Biochemist: How does a small protein grip a surface that mixes charged side chains, greasy patches and exposed loop backbone? That is the problem posed by this site on the ferredoxin component of the naphthalene 1,2-dioxygenase/salicylate 5-hydroxylase systems from Planctomycetota.

The target sequence is: MPNTDWLPAAELADVPPGTAAEAVVGDAIVALVNVNGDIHALDGMCAHQGGPLGRGKLEGCTLTCPWHGWQYDAMTGQQLLSQHIRQRRYPVRIEGGTILVRLSDG

The starting minibinder, 80 residues long, is: SRRREIYIALLRAKKFIKKYNADEEDLLEYLRNVYKRSNVDLEKHEDLFYEIHHYLMYEAGDDEEAFQRFVDYVYSKVSQ

Structure prediction before any mutation:
Amino acid sequence: MPNTDWLPAAELADVPPGTAAEAVVGDAIVALVNVNGDIHALDGMCAHQGGPLGRGKLEGCTLTCPWHGWQYDAMTGQQLLSQHIRQRRYPVRIEGGTILVRLSDG
Amino acid sequence: SRRREIYIALLRAKKFIKKYNADEEDLLEYLRNVYKRSNVDLEKHEDLFYEIHHYLMYEAGDDEEAFQRFVDYVYSKVSQ
Repeated sequence: MPNTDWLPAAELADVPPGTAAEAVVGDAIVALVNVNGDIHALDGMCAHQGGPLGRGKLEGCTLTCPWHGWQYDAMTGQQLLSQHIRQRRYPVRIEGGTILVRLSDG
Repeated sequence: SRRREIYIALLRAKKFIKKYNADEEDLLEYLRNVYKRSNVDLEKHEDLFYEIHHYLMYEAGDDEEAFQRFVDYVYSKVSQ
């Protein structure tokens, strides 16, 4: 069953602006990215063979997967060179310094 | 922490198998990529590499406690 609850993903202090982080949320691996203070959550398994997108380098709004260098718009999940590839996005909420993620809209 | 990194790497490998319906060769290639991009020297930990492959292919299931015990085992081996 899809999980409709808000689940803890990470502490906000552990994902400072300009960084990406890898989190386990329920049974999902999630890439958390902090773009100028705004937290976004993407599917953490890169569309190219499941590489660890959350361990990627964030430069502005561009997230680069460390395995094969595929690049994504960190806010939308859109792959920068292919209009057909988009990482799934998850809703994010910040509560009491904790980043919460919802894996399903319910 | 180094244990958390190992946990997530093993979890990702489990998800890779399911997502791509990976066979033994697919998983070997995947694990070689993980080792290549990590600080773990494959030659120093060759036996562990094949233990991980065997566990993920044939012994991993939905038992979270067993999975955490395997993570602990891997962590202890790379810390020796």

Structural biologist: Each candidate is compared with the incumbent, the best design so far. All structures and binding changes here are computed, not measured in the lab.

Biochemist: Does Glu5→Gln, in the binder's first helix, improve predicted binding?

Structural biologist: No, it's roughly neutral. Glu5 only grazes the target's Arg55, and glutamine finds no lasting contact, so the charge seems to contribute little in this design. The starting sequence stays.

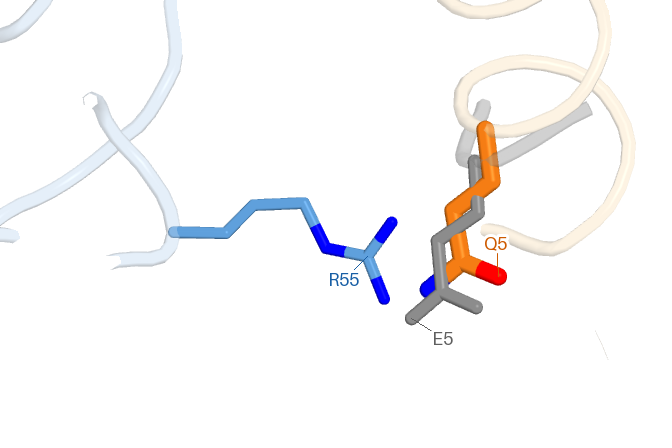
Glu5→Gln near target Arg55, with the old side chain in gray, the new one in orange and target residues in blue. In every panel, a dashed line is a polar contact in that particular model; a bond that most other predictions lack is treated as absent in the text.

Biochemist: Does Tyr7→Leu, in the same helix, help, or is it a liability?

Structural biologist: Neither; it's predicted to be neutral. Tyrosine rests against the target's Val24, and leucine loses that contact. Binder Tyr20 also loses its hydrogen bond to the backbone of target Gly50, while binder Arg12 gains backbone bonds to target Gly44, Gly50 and Gly51. These changes may cancel, and Tyr7 stays.

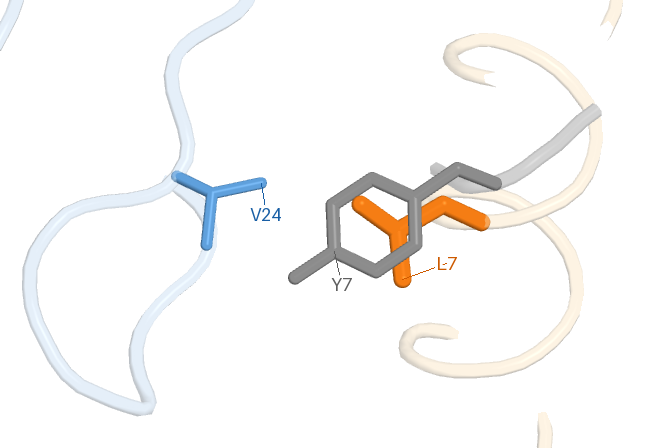
Tyr7→Leu beside target Val24.

Biochemist: Does Leu11→Ile tend to improve or spoil modelled binding?

Structural biologist: It tends to spoil it. Leu11, on the first helix, nestles against the target's Val24 and Ile29, a hydrophobic patch on its strands. Isoleucine branches closer to the backbone and may suit the patch or the helix less well. That is only an inference, because this candidate cannot be placed reliably on the target.

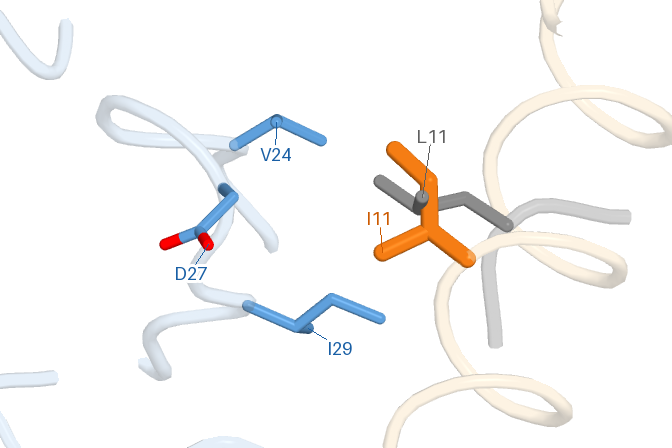
Leu11→Ile with target Val24, Asp27 and Ile29.

Biochemist: Is the interaction likely to be reinforced by Lys19→Arg, further along that helix?

Structural biologist: Yes, it's predicted to be reinforced. Lysine hardly reaches the target's Asp43 and Met45, whereas arginine forms a salt bridge with the first and lies against the second. Its longer reach and flat, charged tip plausibly serve both neighbours. Binder Tyr30 also gains packing and a backbone hydrogen bond at target Gly50. This candidate becomes the incumbent.

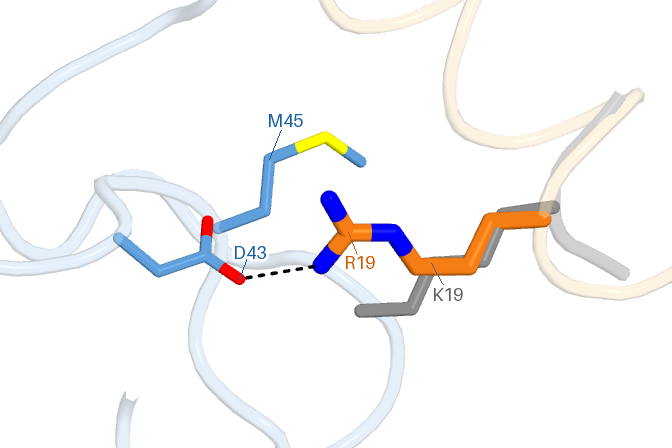
Lys19→Arg with target Asp43 and Met45.

Biochemist: Does Arg19→Asn leave the target more firmly bound in the model than the incumbent does?

Structural biologist: No, less firmly. Short, neutral asparagine loses the bridge to target Asp43 and only brushes target Met45. Binder Tyr30 lets go of target Gly50, and binder Asn33 of target Trp67. New hydrogen bonds from binder Arg12 to the target backbone apparently fail to compensate.

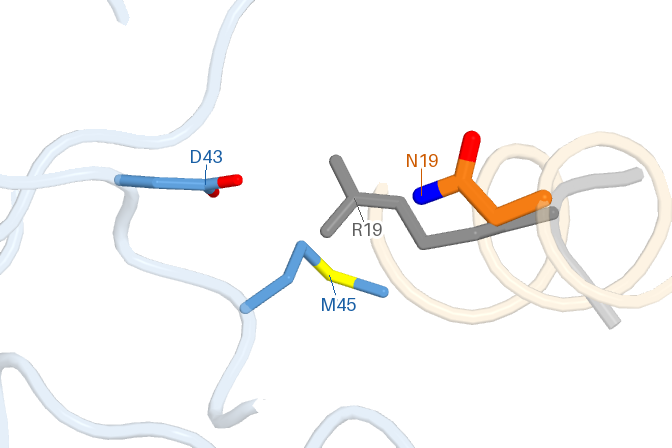
Arg19→Asn with target Asp43 and Met45.

Biochemist: If we make Leu42→Glu, in a binder loop, do we lose predicted affinity?

Structural biologist: No, it is kept. Neither side chain makes lasting contact with the target, which probably explains why trading a greasy group for a charge matters so little. The incumbent keeps Leu42.

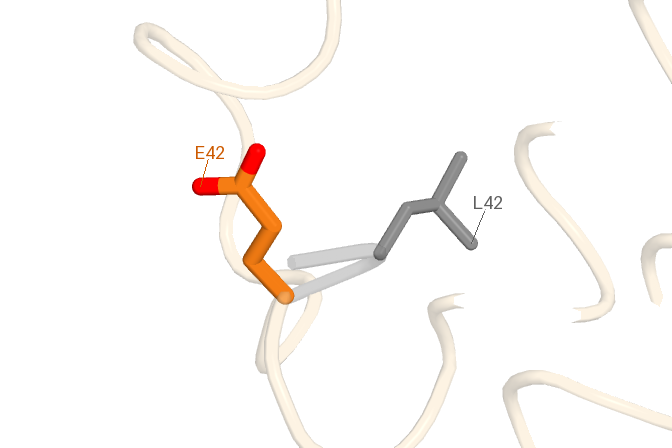
Leu42→Glu, with the old binder laid onto the new pose and no target residue close enough to draw.

Biochemist: Does Tyr30→Ala, in the second helix, improve computed binding?

Structural biologist: No, it makes it worse. Tyrosine lies against the target's Gly50 and Trp67 and hydrogen-bonds to that glycine's backbone. Alanine does neither job, and binder Lys15 and Tyr20 lose their packing on target Ile29 and Gln49, respectively. Gains elsewhere, including a salt bridge from binder Glu5 to target Arg55, seem insufficient.

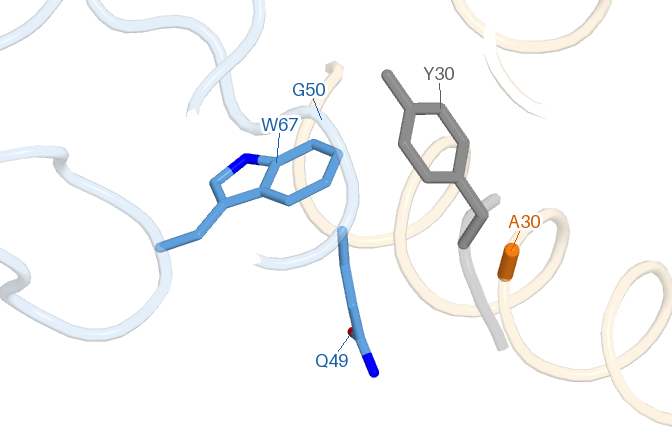
Tyr30→Ala with target Gln49, Gly50 and Trp67.

Biochemist: Does Arg37→Glu, also in the second helix, help, or is it a liability?

Structural biologist: It improves predicted binding. Arginine leans on the target's Trp67 and hydrogen-bonds to its backbone. Glutamate instead settles against target Arg55, where a negative charge is plausibly more welcome than a positive one. Binder Tyr20 also gains a hydrogen bond to the backbone of target Cys46. Glu37 joins Arg19 in the incumbent.

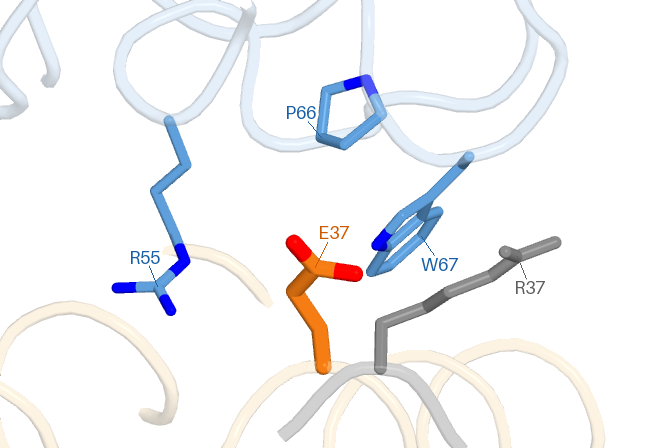
Arg37→Glu with target Arg55, Pro66 and Trp67.

Biochemist: Back on the first helix, does Lys15→Tyr tend to improve or spoil binding?

Structural biologist: In the predictions it seems to do neither. Both residues hydrogen-bond to the backbone of target Asp27 and touch target Ile29 and Met45. The ring adds packing against target Asp27 and Ala28, but binder Tyr7 slips off target Val24, perhaps an even trade. Lys15 stays.

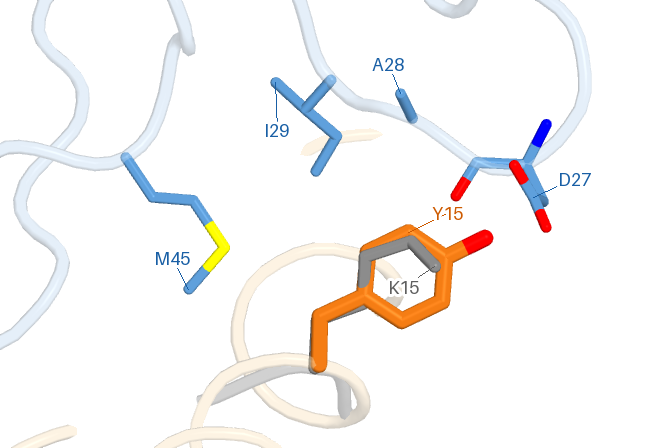
Lys15→Tyr with target Asp27, Ala28, Ile29 and Met45.

Biochemist: Is Glu37→Tyr likely to reinforce the interaction?

Structural biologist: No, it's expected to leave it about as it is. Tyrosine gives up the target's Arg55 for packing and a backbone hydrogen bond at target Trp67. The two arrangements appear comparable in this background, and the incumbent keeps Glu37.

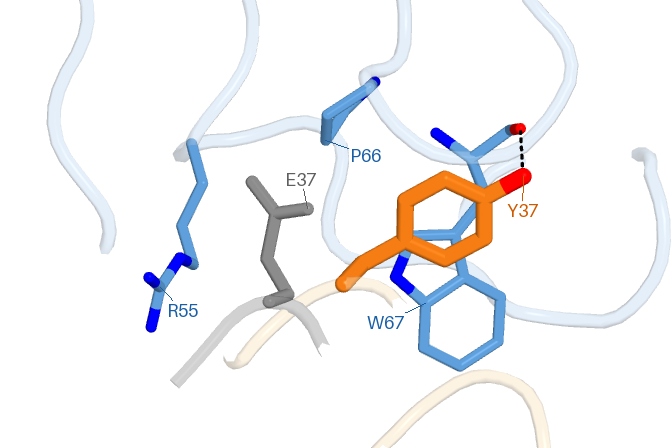
Glu37→Tyr with target Arg55, Pro66 and Trp67.

Biochemist: With binder Glu37 in place, does Arg19→Asn hold the target more firmly?

Structural biologist: No, the predicted hold is weaker. Again the salt bridge to target Asp43 disappears and contact with target Met45 dwindles. This time the other contacts stay put, which strengthens the inference that arginine's own interactions matter.

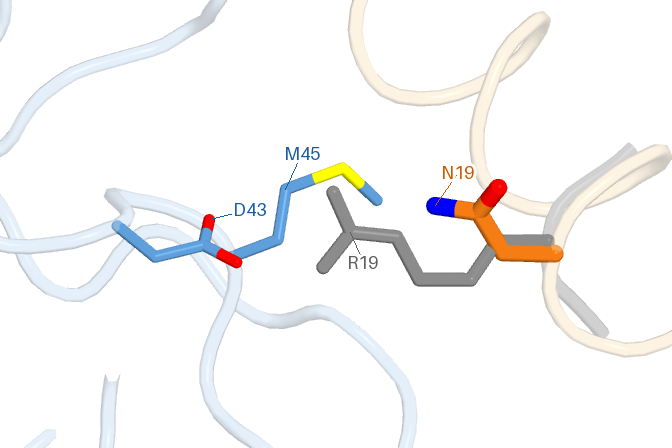
Arg19→Asn beside target Asp43 and Met45.

Biochemist: If we make Glu37→Trp, do we lose affinity?

Structural biologist: Yes, predicted affinity falls. Tryptophan leaves the target's Arg55 and rests on target Trp67, but without the backbone hydrogen bond that tyrosine makes. Aromatic packing alone seems a poor replacement for glutamate's contact.

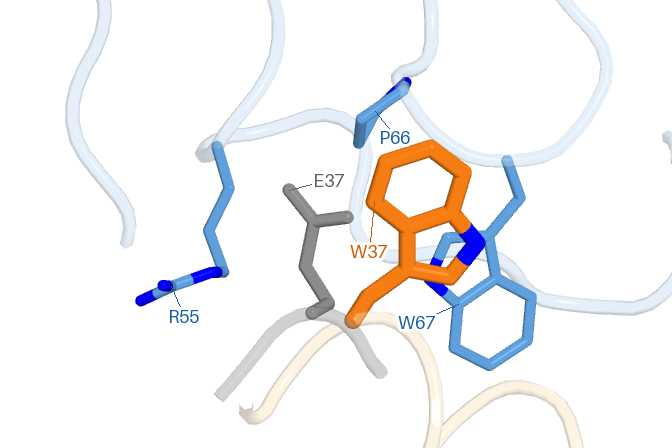
Glu37→Trp with target Arg55, Pro66 and Trp67.

Biochemist: Does Phe16→His, in the first helix, improve binding?

Structural biologist: No, modelled binding is worse. Phenylalanine lies against the target's Gln49. Histidine keeps that contact and adds a hydrogen bond to its backbone, so the local contacts don't explain the loss. Burying a more polar ring may be costly, and binder Glu37 now sits near the like-charged target Glu22.

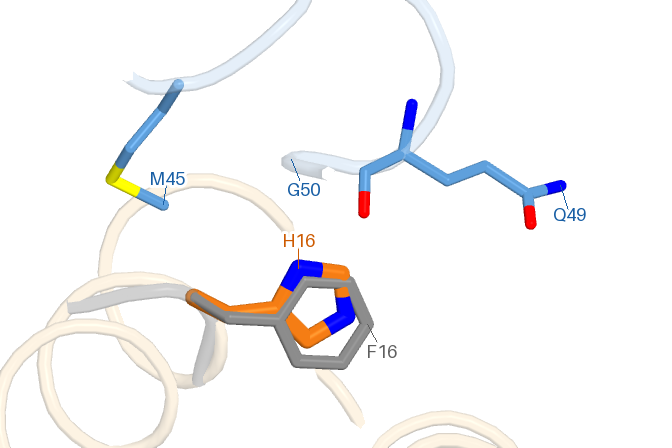
Phe16→His with target Met45, Gln49 and Gly50.

Biochemist: Is Phe16→Asn an improvement or a liability?

Structural biologist: It's predicted to be a large liability. Asparagine also bonds to the backbone of target Gln49, but the packing there is gone. Binder Tyr30 loses target Gly50, and binder Arg12 trades target Met45 for target Gly44, Gly50 and Trp67. Together, these two candidates suggest that a nonpolar ring at position 16 is worth more than an added hydrogen bond.

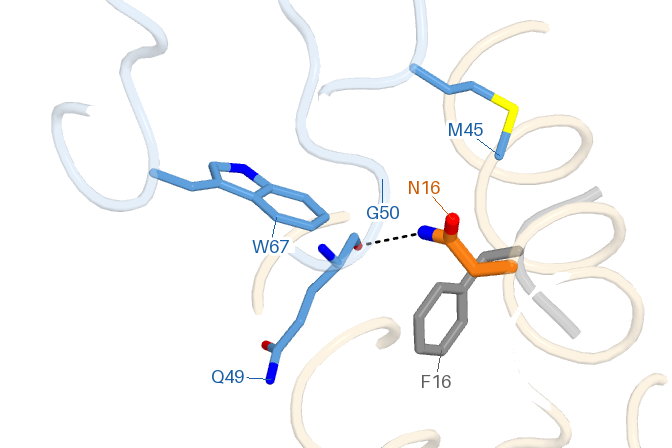
Phe16→Asn with target Met45, Gln49, Gly50 and Trp67.

Biochemist: Does Ser38→Leu, in the second helix, tend to improve or spoil binding?

Structural biologist: It tends to improve it in the model. Serine has no lasting target contact, and leucine only skims target Arg55, so the benefit may be indirect. Binder Glu5 gains a salt bridge with that arginine, and binder Glu37 gains packing on target Pro52, despite approaching target Glu22. Leucine may steady the helix or help seat its neighbours. Leu38 is carried forward.

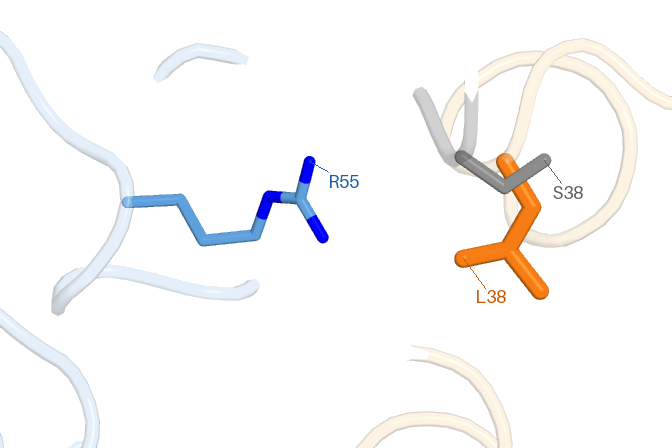
Ser38→Leu near target Arg55.

Biochemist: In this incumbent, is Tyr30→Ala likely to reinforce the interaction?

Structural biologist: No, it's predicted to undermine it. Alanine loses the packing and hydrogen bond at target Gly50 and scarcely reaches target Trp67. Binder Tyr20 also comes off that glycine. A new hydrogen bond from binder Glu37 to target Trp67 apparently cannot replace the tyrosine.

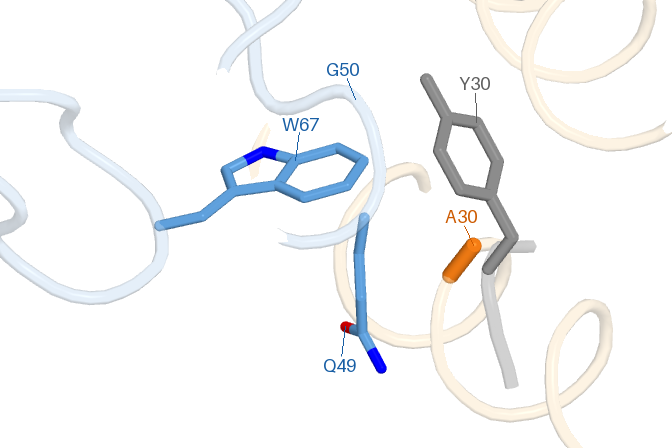
Tyr30→Ala beside target Gln49, Gly50 and Trp67.

Biochemist: With binder Leu38 next door, does Glu37→Tyr leave the target bound more firmly?

Structural biologist: No, less firmly, by the prediction. Glutamate now forms a salt bridge with target Arg55 and fits against both it and target Pro52. Tyrosine exchanges all that for contact with target Pro66. A substitution that is neutral beside binder Ser38 is costly here, probably because glutamate has more to lose and tyrosine no longer bonds to target Trp67.

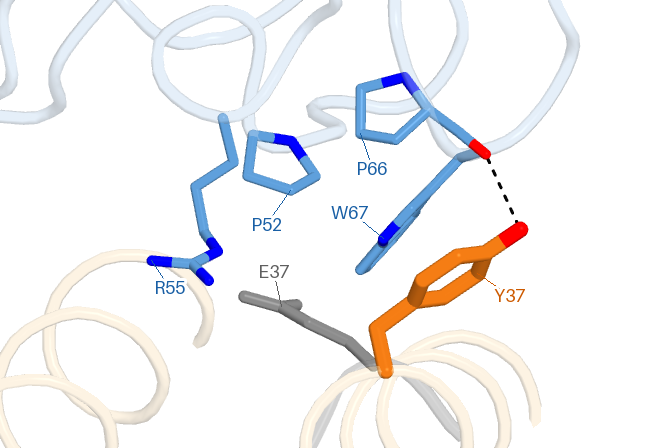
Glu37→Tyr with target Pro52, Arg55, Pro66 and Trp67.

Biochemist: Which design ranks best overall?

Structural biologist: The one carrying Lys19→Arg, Arg37→Glu and Ser38→Leu. Its predicted binding is far better than the starting design's, and its interface is modelled with confidence.

Its sequence is: SRRREIYIALLRAKKFIKRYNADEEDLLEYLRNVYKELNVDLEKHEDLFYEIHHYLMYEAGDDEEAFQRFVDYVYSKVSQ

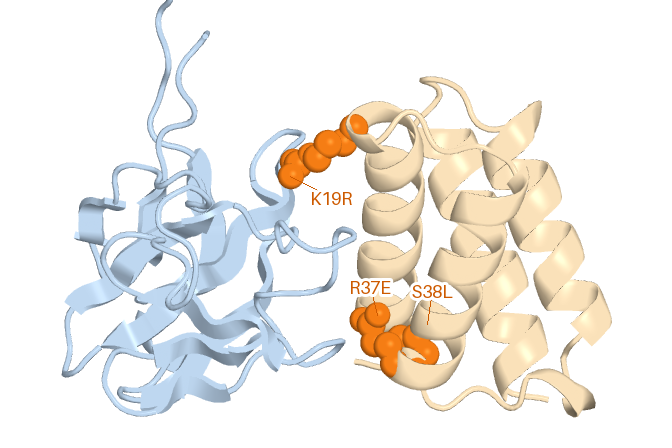
The whole final complex, with the target in pale blue, the binder in pale orange and side chains that differ from the start as orange spheres.

Biochemist: So what does this target want from a binder?

Structural biologist: On the binder's first helix, the predictions favor leucine at 11 against target Val24 and Ile29, phenylalanine at 16 against target Gln49, and arginine at 19 reaching target Asp43 and Met45. Binder Arg4, Ile8 and Arg12 gather around target Glu22, and binder Tyr20 bonds to loop backbone, though no candidate tests those positions.

On the second helix, they favor tyrosine at 30 against target Gly50 and Trp67, with the untested binder Asn33 and Val34 also touching that tryptophan. They prefer glutamate at 37 with leucine at 38, a setting in which binder Glu5 and Glu37 both pair with target Arg55. Binder positions 7, 15 and 42 tolerate the substitutions tried, as does 5 in the starting design.

The predictions argue against isoleucine at 11, polar replacements at 16, short side chains at 19 or 30, and tryptophan at 37, or tyrosine there once Leu38 is present. Above all, they favor side chains that pack well, and an extra hydrogen bond is no dependable substitute for that fit.